# Fitting a nanobody to a charged helical surface of a TetR regulator

This site asks a binder to bury nonpolar side chains on a group of helices without leaving the neighbouring arginines and glutamates short of partners. An arginine-rich loop near the N terminus adds more charge alongside. The target is a TetR family transcriptional regulator from Mycobacteriales, and the binder is a nanobody.

Target sequence: MSDPVAREATRRRLTAKQADTVDRLGRCAMDVLSREGFAGLTIRLVAAEAGVGAATAYTYFSSKEHLVAEVFWRRLAGTPVPANDSPDRTARVVAVLRHIALLVADEPELAGAVTTALLGKDPDVEHLRLRIGVEINRRLSEALGADSDPSVVETLELMYAGALVRAGMGYASYQQIADLLEKSARLVLG

Starting nanobody: QVQLVESGGGLVQAGGSLRLSCAASGFTSDIYIMAWYRQAPGKEREWVAAIAVSNGLTRYADSVKGRFTISRDNAKNTVYLQMNSLKPEDTAVYYCNVFVLVRPNQYADYWGQGTQVTVSA

All structures and binding changes here are computed predictions of each variant's interface, and none is measured. Numbering runs sequentially along each chain rather than by an antibody scheme. Each candidate is built on, and compared with, the current lead, which at first is the starting nanobody. Mutations are always in the binder.

## 1. I33V

Binder I33, in CDR1, rests against L130, R131 and V134 on a target helix. With I33V, the predicted hold on the target loosens sharply, and the lead stays as it is.

The variant cannot be placed reliably, so there are no new contacts to read. Valine is a methylene shorter, which may leave too little packing in this particular background.

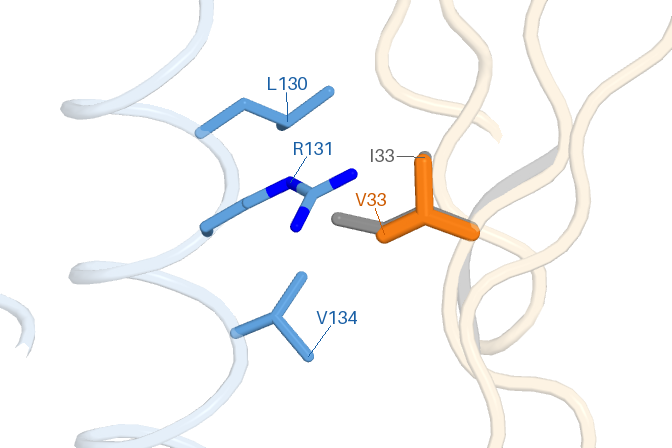
I33V laid onto the earlier pose beside target L130, R131 and V134, with the old side chain gray, the new one orange and target residues blue. The close-ups each come from a single predicted structure, whose polar contacts are dashed; only those that persist from model to model count as bonds in the text.

## 2. L101S

L101, in CDR3, lies against target R138. L101S leaves the predicted hold much looser than the current lead's and is set aside.

Again no dependable binding geometry emerges. An arginine offers a hydrocarbon stem as well as a charge, and a small, polar serine probably cannot cover it as leucine does.

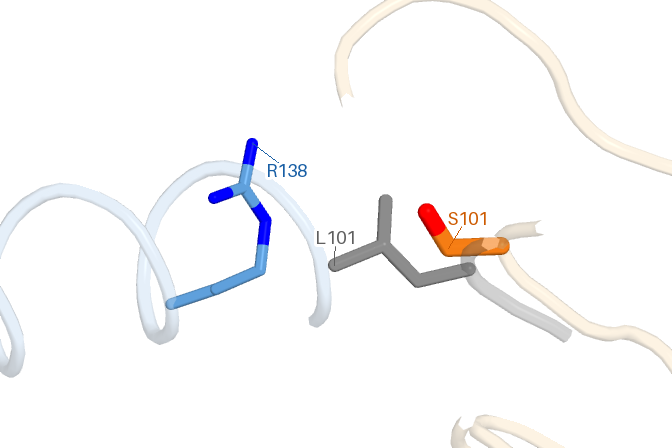
L101S with target R138.

## 3. V102D

V102, also in CDR3, has no lasting contact with the target. V102D seems to hurt predicted binding, so valine stays.

The aspartate does form a salt bridge with target R11. The binder shifts, bringing its A108 and Y110 against R11 while its D109 loses packing with target E8. The new ion pair may not repay the rearrangement and the cost of stripping water from the charges.

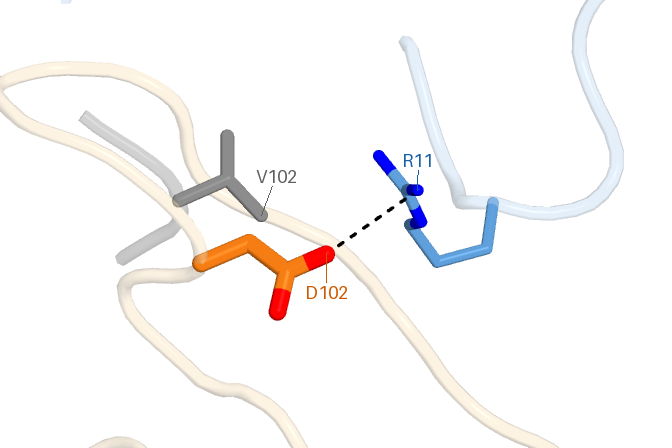
V102D with target R11.

## 4. N105E

CDR3 residue N105 sits against target P80 and hydrogen-bonds to target R138. For N105E the computed verdict is a loss, and it is not kept.

A glutamate near arginine looks attractive, but the complex is too uncertain to show a salt bridge. The longer side chain may fit poorly, or its charge may be unwelcome near target E135.

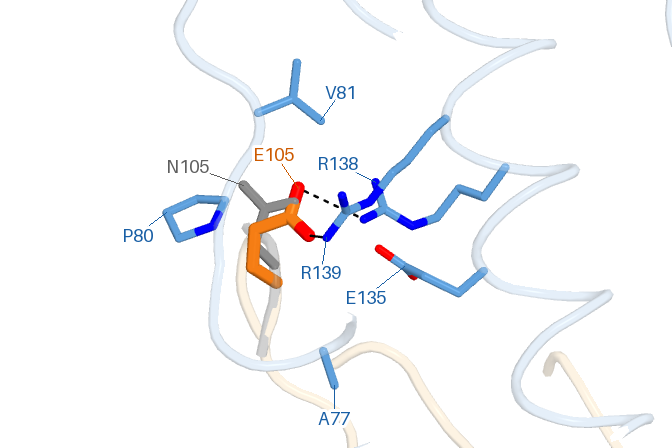
N105E among target A77, P80, V81, E135, R138 and R139.

## 5. F99L

F99, in CDR3, meets target W73 and R131. With F99L, predicted affinity improves greatly, and this candidate becomes the current lead.

Leucine keeps the same partners, but the binder settles differently: its framework Y37 now packs against target H127, while its D109 gives up packing with target E8. The benefit may come from this reseating, since the contacts at position 99 itself do not explain it.

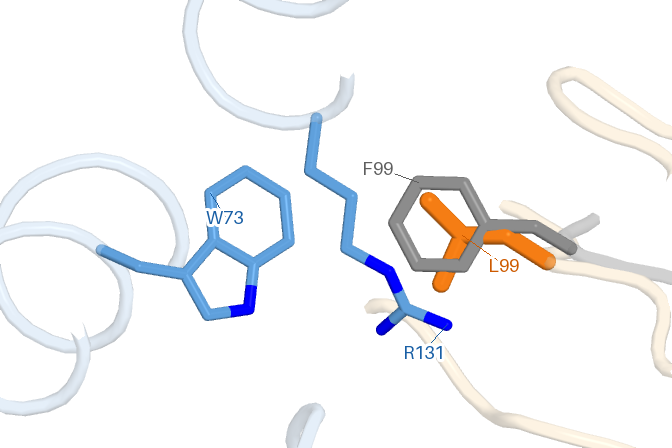
F99L with target W73 and R131.

## 6. L99W

The new L99 likewise touches target W73 and R131. The L99W change seems to do little to predicted binding, so leucine is retained.

Tryptophan also reaches target V134, and in the shifted complex binder N105 hydrogen-bonds to target R138. In exchange, binder Y37 and E44 lose their packing against target H127 and T59, respectively. These changes may roughly cancel. Since the larger tryptophan does about as well as leucine, bulk alone cannot be phenylalanine's drawback.

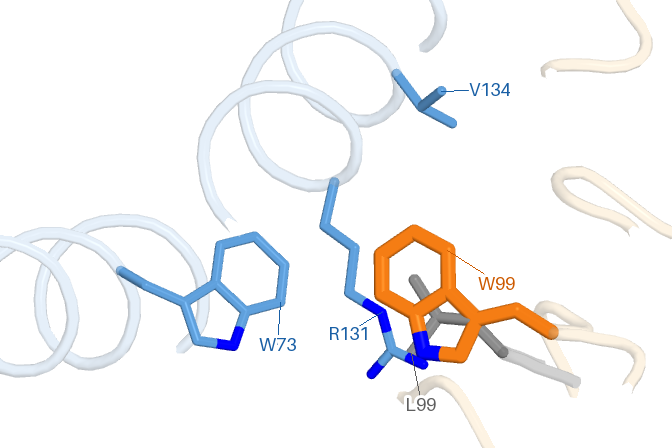
L99W with target W73, R131 and V134.

## 7. A35V

A35, in CDR1, only grazes target H127. With A35V, the modelled hold loosens markedly, and alanine stays.

The variant yields no trustworthy complex. A branched side chain could crowd the histidine or the surrounding nanobody residues, so a light contact need not mean spare room.

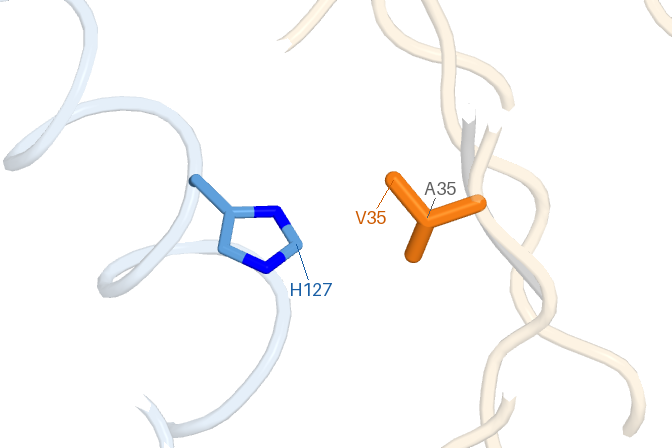
A35V with target H127.

## 8. P104A

P104, in CDR3, makes marginal contact with target R138. P104A leaves the predicted hold far looser than the current lead's and is dropped.

Alanine has no persistent partner on the target, but so small a change in contact hardly explains the result. Proline restricts the backbone, and it may help shape the loop that presents L101 and N105.

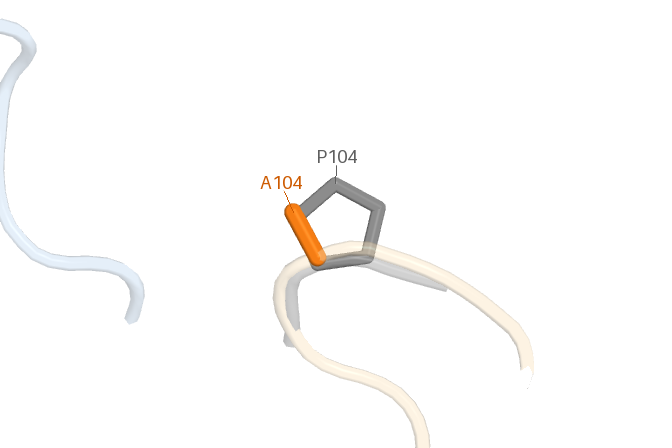
P104A, with no target residue close enough to be drawn.

## 9. A52L

A52, in CDR2, brushes target L130 and V134. A52L seems to hurt predicted binding badly, and the lead is unchanged.

Leucine suits these neighbours chemically, yet no reliable docking is found. The likeliest reading is that there is too little space between CDR2 and the helix for a side chain this large.

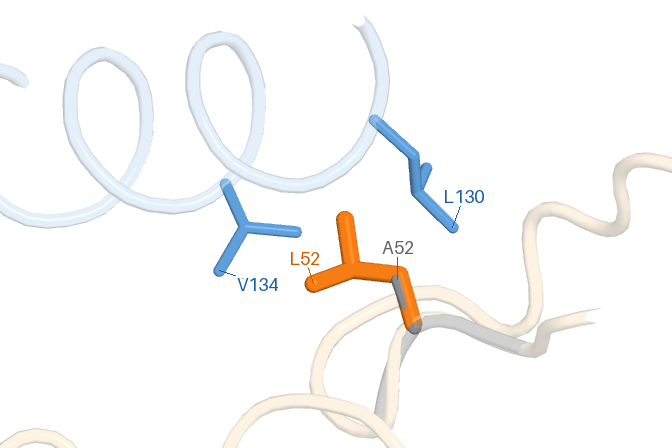
A52L laid onto the earlier pose beside target L130 and V134.

## 10. S54K

S54, further along CDR2, makes no consistent contact with the target. For S54K the computed verdict is a gain, and the current lead becomes F99L+S54K.

Lysine hydrogen-bonds to target N137 and S141, and elsewhere binder Y110 comes to lie against target V5. A long, flexible donor can reach polar groups that serine cannot, probably extending the interface without crowding its centre.

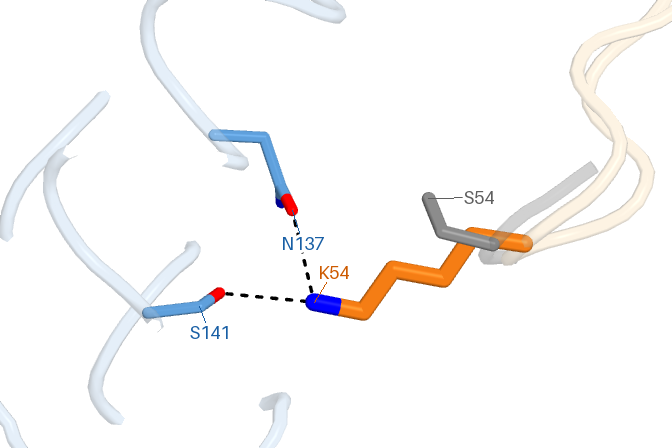
S54K with target N137 and S141.

## 11. L101I

L101 still lies against target R138. With L101I, predicted affinity declines steeply, so leucine remains.

Isoleucine only skims R138. Binder K54 loses its hydrogen bonds to target N137 and S141, binder R59 loses packing with target E126, and binder D62 ends up near that same glutamate, like charge to like. Taken with L101S, this suggests that the position needs leucine's shape as well as its hydrophobicity.

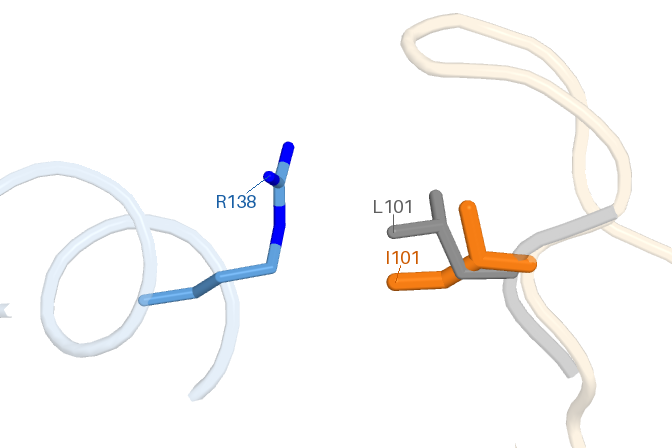
L101I with target R138.

## 12. R59K

R59, in CDR2, lies across target E126 and L130 and forms a salt bridge with E126. The R59K change seems to hurt the modelled binding and is not carried forward.

Lysine preserves the packing and the salt bridge, though binder Y110 loses target V5. The local contacts do not account for the decline. Arginine's flat guanidinium may simply engage the glutamate better than a lysine amine.

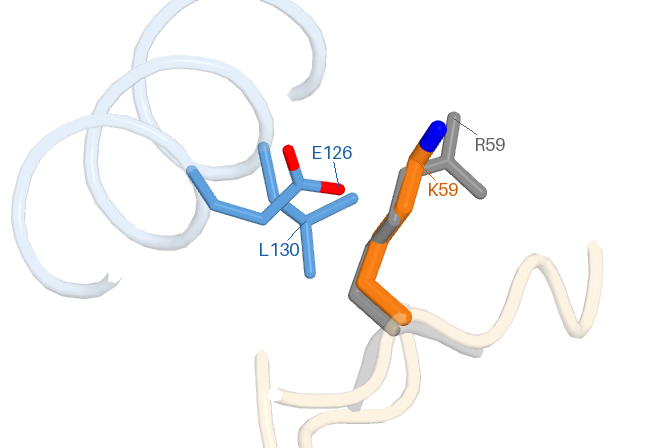
R59K with target E126 and L130.

## 13. I33V

I33 still rests against target L130, R131 and V134, now in a binder carrying F99L+S54K. With I33V, the predicted hold tightens, and the current lead becomes F99L+S54K+I33V.

Valine retains only V134, but contacts appear along the target's N-terminal loop. Binder R45 makes a backbone hydrogen bond with target R11, and binder D109 lies against target A9 and hydrogen-bonds to its backbone.

The same mutation was strongly unfavourable in candidate 1, so its effect depends on the background. A smaller side chain may let the altered binder sit closer to the loop, although these candidates cannot say whether F99L, S54K or both make that possible.

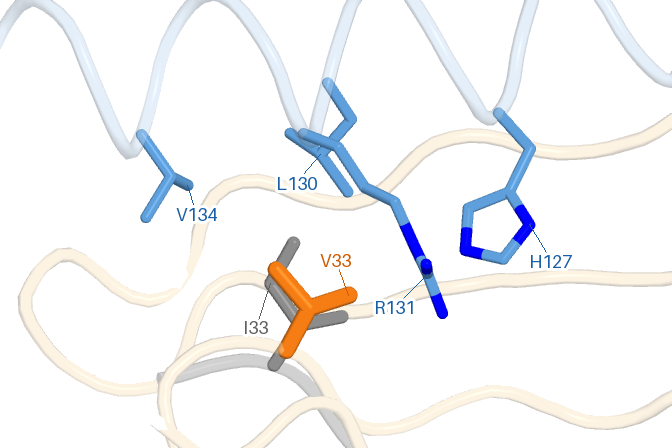
I33V with target H127, L130, R131 and V134.

## 14. D109N

D109, in CDR3, touches target E8 and A9, hydrogen-bonds to the A9 backbone and forms a salt bridge with target R131. D109N leaves the predicted hold much looser, and aspartate is kept.

Asparagine manages only a hydrogen bond to R131. Binder Y37 and E44 gain contacts with target T10 and R11, respectively, while binder R59 loses target L130 and binder W111 loses target A9. Because the side chains are nearly the same size, the carboxylate is probably what matters, tying the helix and the loop to one point on the binder.

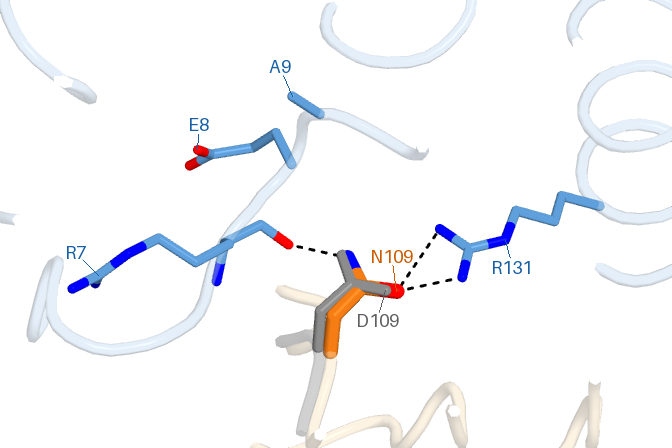
D109N with target R7, E8, A9 and R131.

## 15. L57F

L57, in CDR2, sits against target L130. L57F seems to hurt predicted binding severely and is set aside.

Despite its size, phenylalanine makes only glancing contact with L130, and binder W111 loses target A9. A rigid, flat ring probably fits this spot less well than leucine's branched tip.

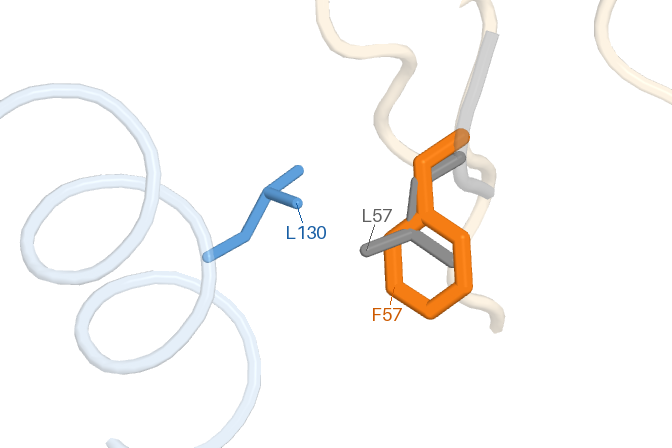
L57F with target L130.

## 16. R103G

R103, in CDR3, has no regular partner on the target. For R103G the computed verdict is a loss, so arginine stays.

Glycine makes no sustained contact either, and binder W111 trades target A9 for E8. Direct contacts offer little explanation. Glycine may make CDR3 too flexible, or the lost positive charge may matter at a distance.

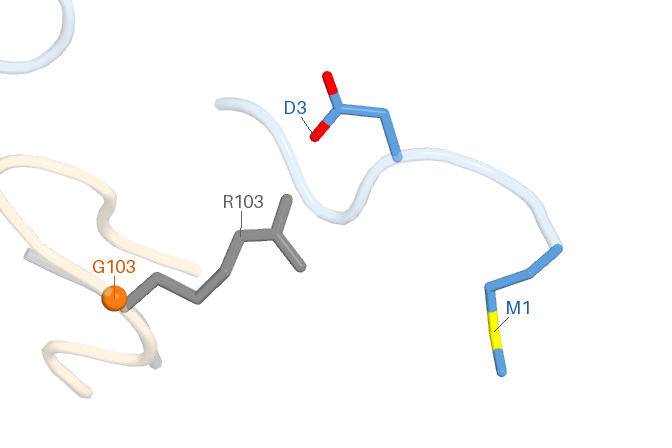
R103G with target M1 and D3.

## 17. Q106D

Q106, in CDR3, lightly touches target A77. With Q106D, predicted affinity falls well below that of the current lead, which is retained.

The variant has no credible bound arrangement, so any reason is tentative. A short carboxylate could be poorly solvated beside A77 or repelled by target D3.

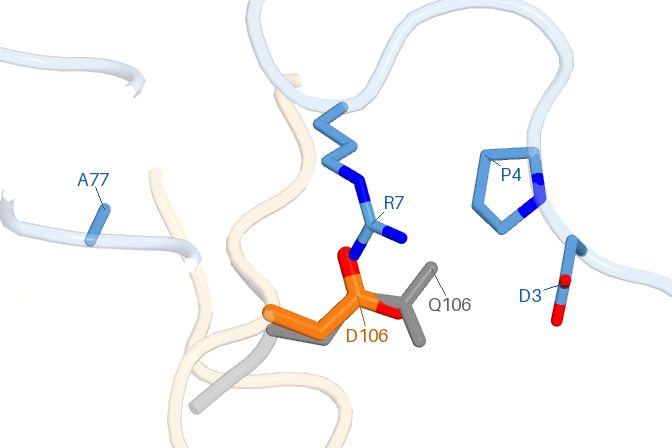
Q106D laid onto the earlier pose among target D3, P4, R7 and A77.

## The resulting design and what the target asks for

The best design overall is F99L+S54K+I33V. It is predicted to bind far better than the starting nanobody, and its interface is modelled with confidence.

Final sequence: QVQLVESGGGLVQAGGSLRLSCAASGFTSDIYVMAWYRQAPGKEREWVAAIAVKNGLTRYADSVKGRFTISRDNAKNTVYLQMNSLKPEDTAVYYCNVLVLVRPNQYADYWGQGTQVTVSA

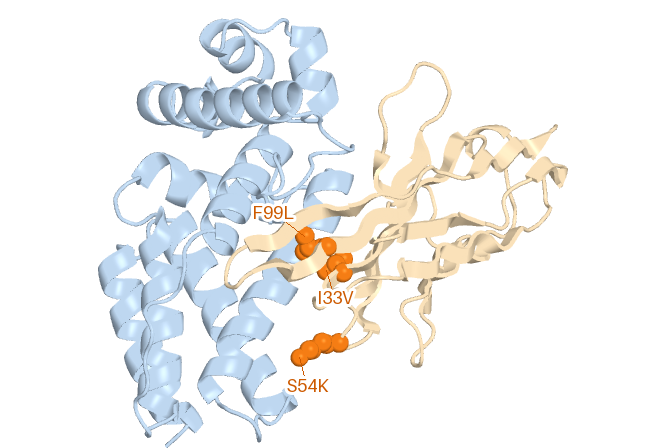
The whole final complex, with the target pale blue, the binder pale orange and the side chains that differ from the start as orange spheres.

Against the helices, the predictions favor closely fitted nonpolar side chains. Binder position 99 takes leucine or tryptophan against target W73 and R131, while leucines at 57 and 101 cover target L130 and R138. Valine at 33 suits target V134, but is favored only in the F99L+S54K background.

Around this patch, they favor specific polar partners: arginine at 59 for target E126, aspartate at 109 for target R131 and the A9 backbone, and lysine at 54, which reaches target N137 and S141 when introduced. Binder Y32, Y37, E44, R45, W47, N97, Y107 and W111 also carry the modelled interface, though none is tested by mutation.

The predictions argue against adding bulk at 35 and 52, putting a ring at 57, or introducing acids at 102, 105 and 106. They also favor keeping R103 and P104, which may support CDR3 despite making little contact. Even conservative swaps need checking here, because their predicted effects can reach across the interface and depend on the mutations already present.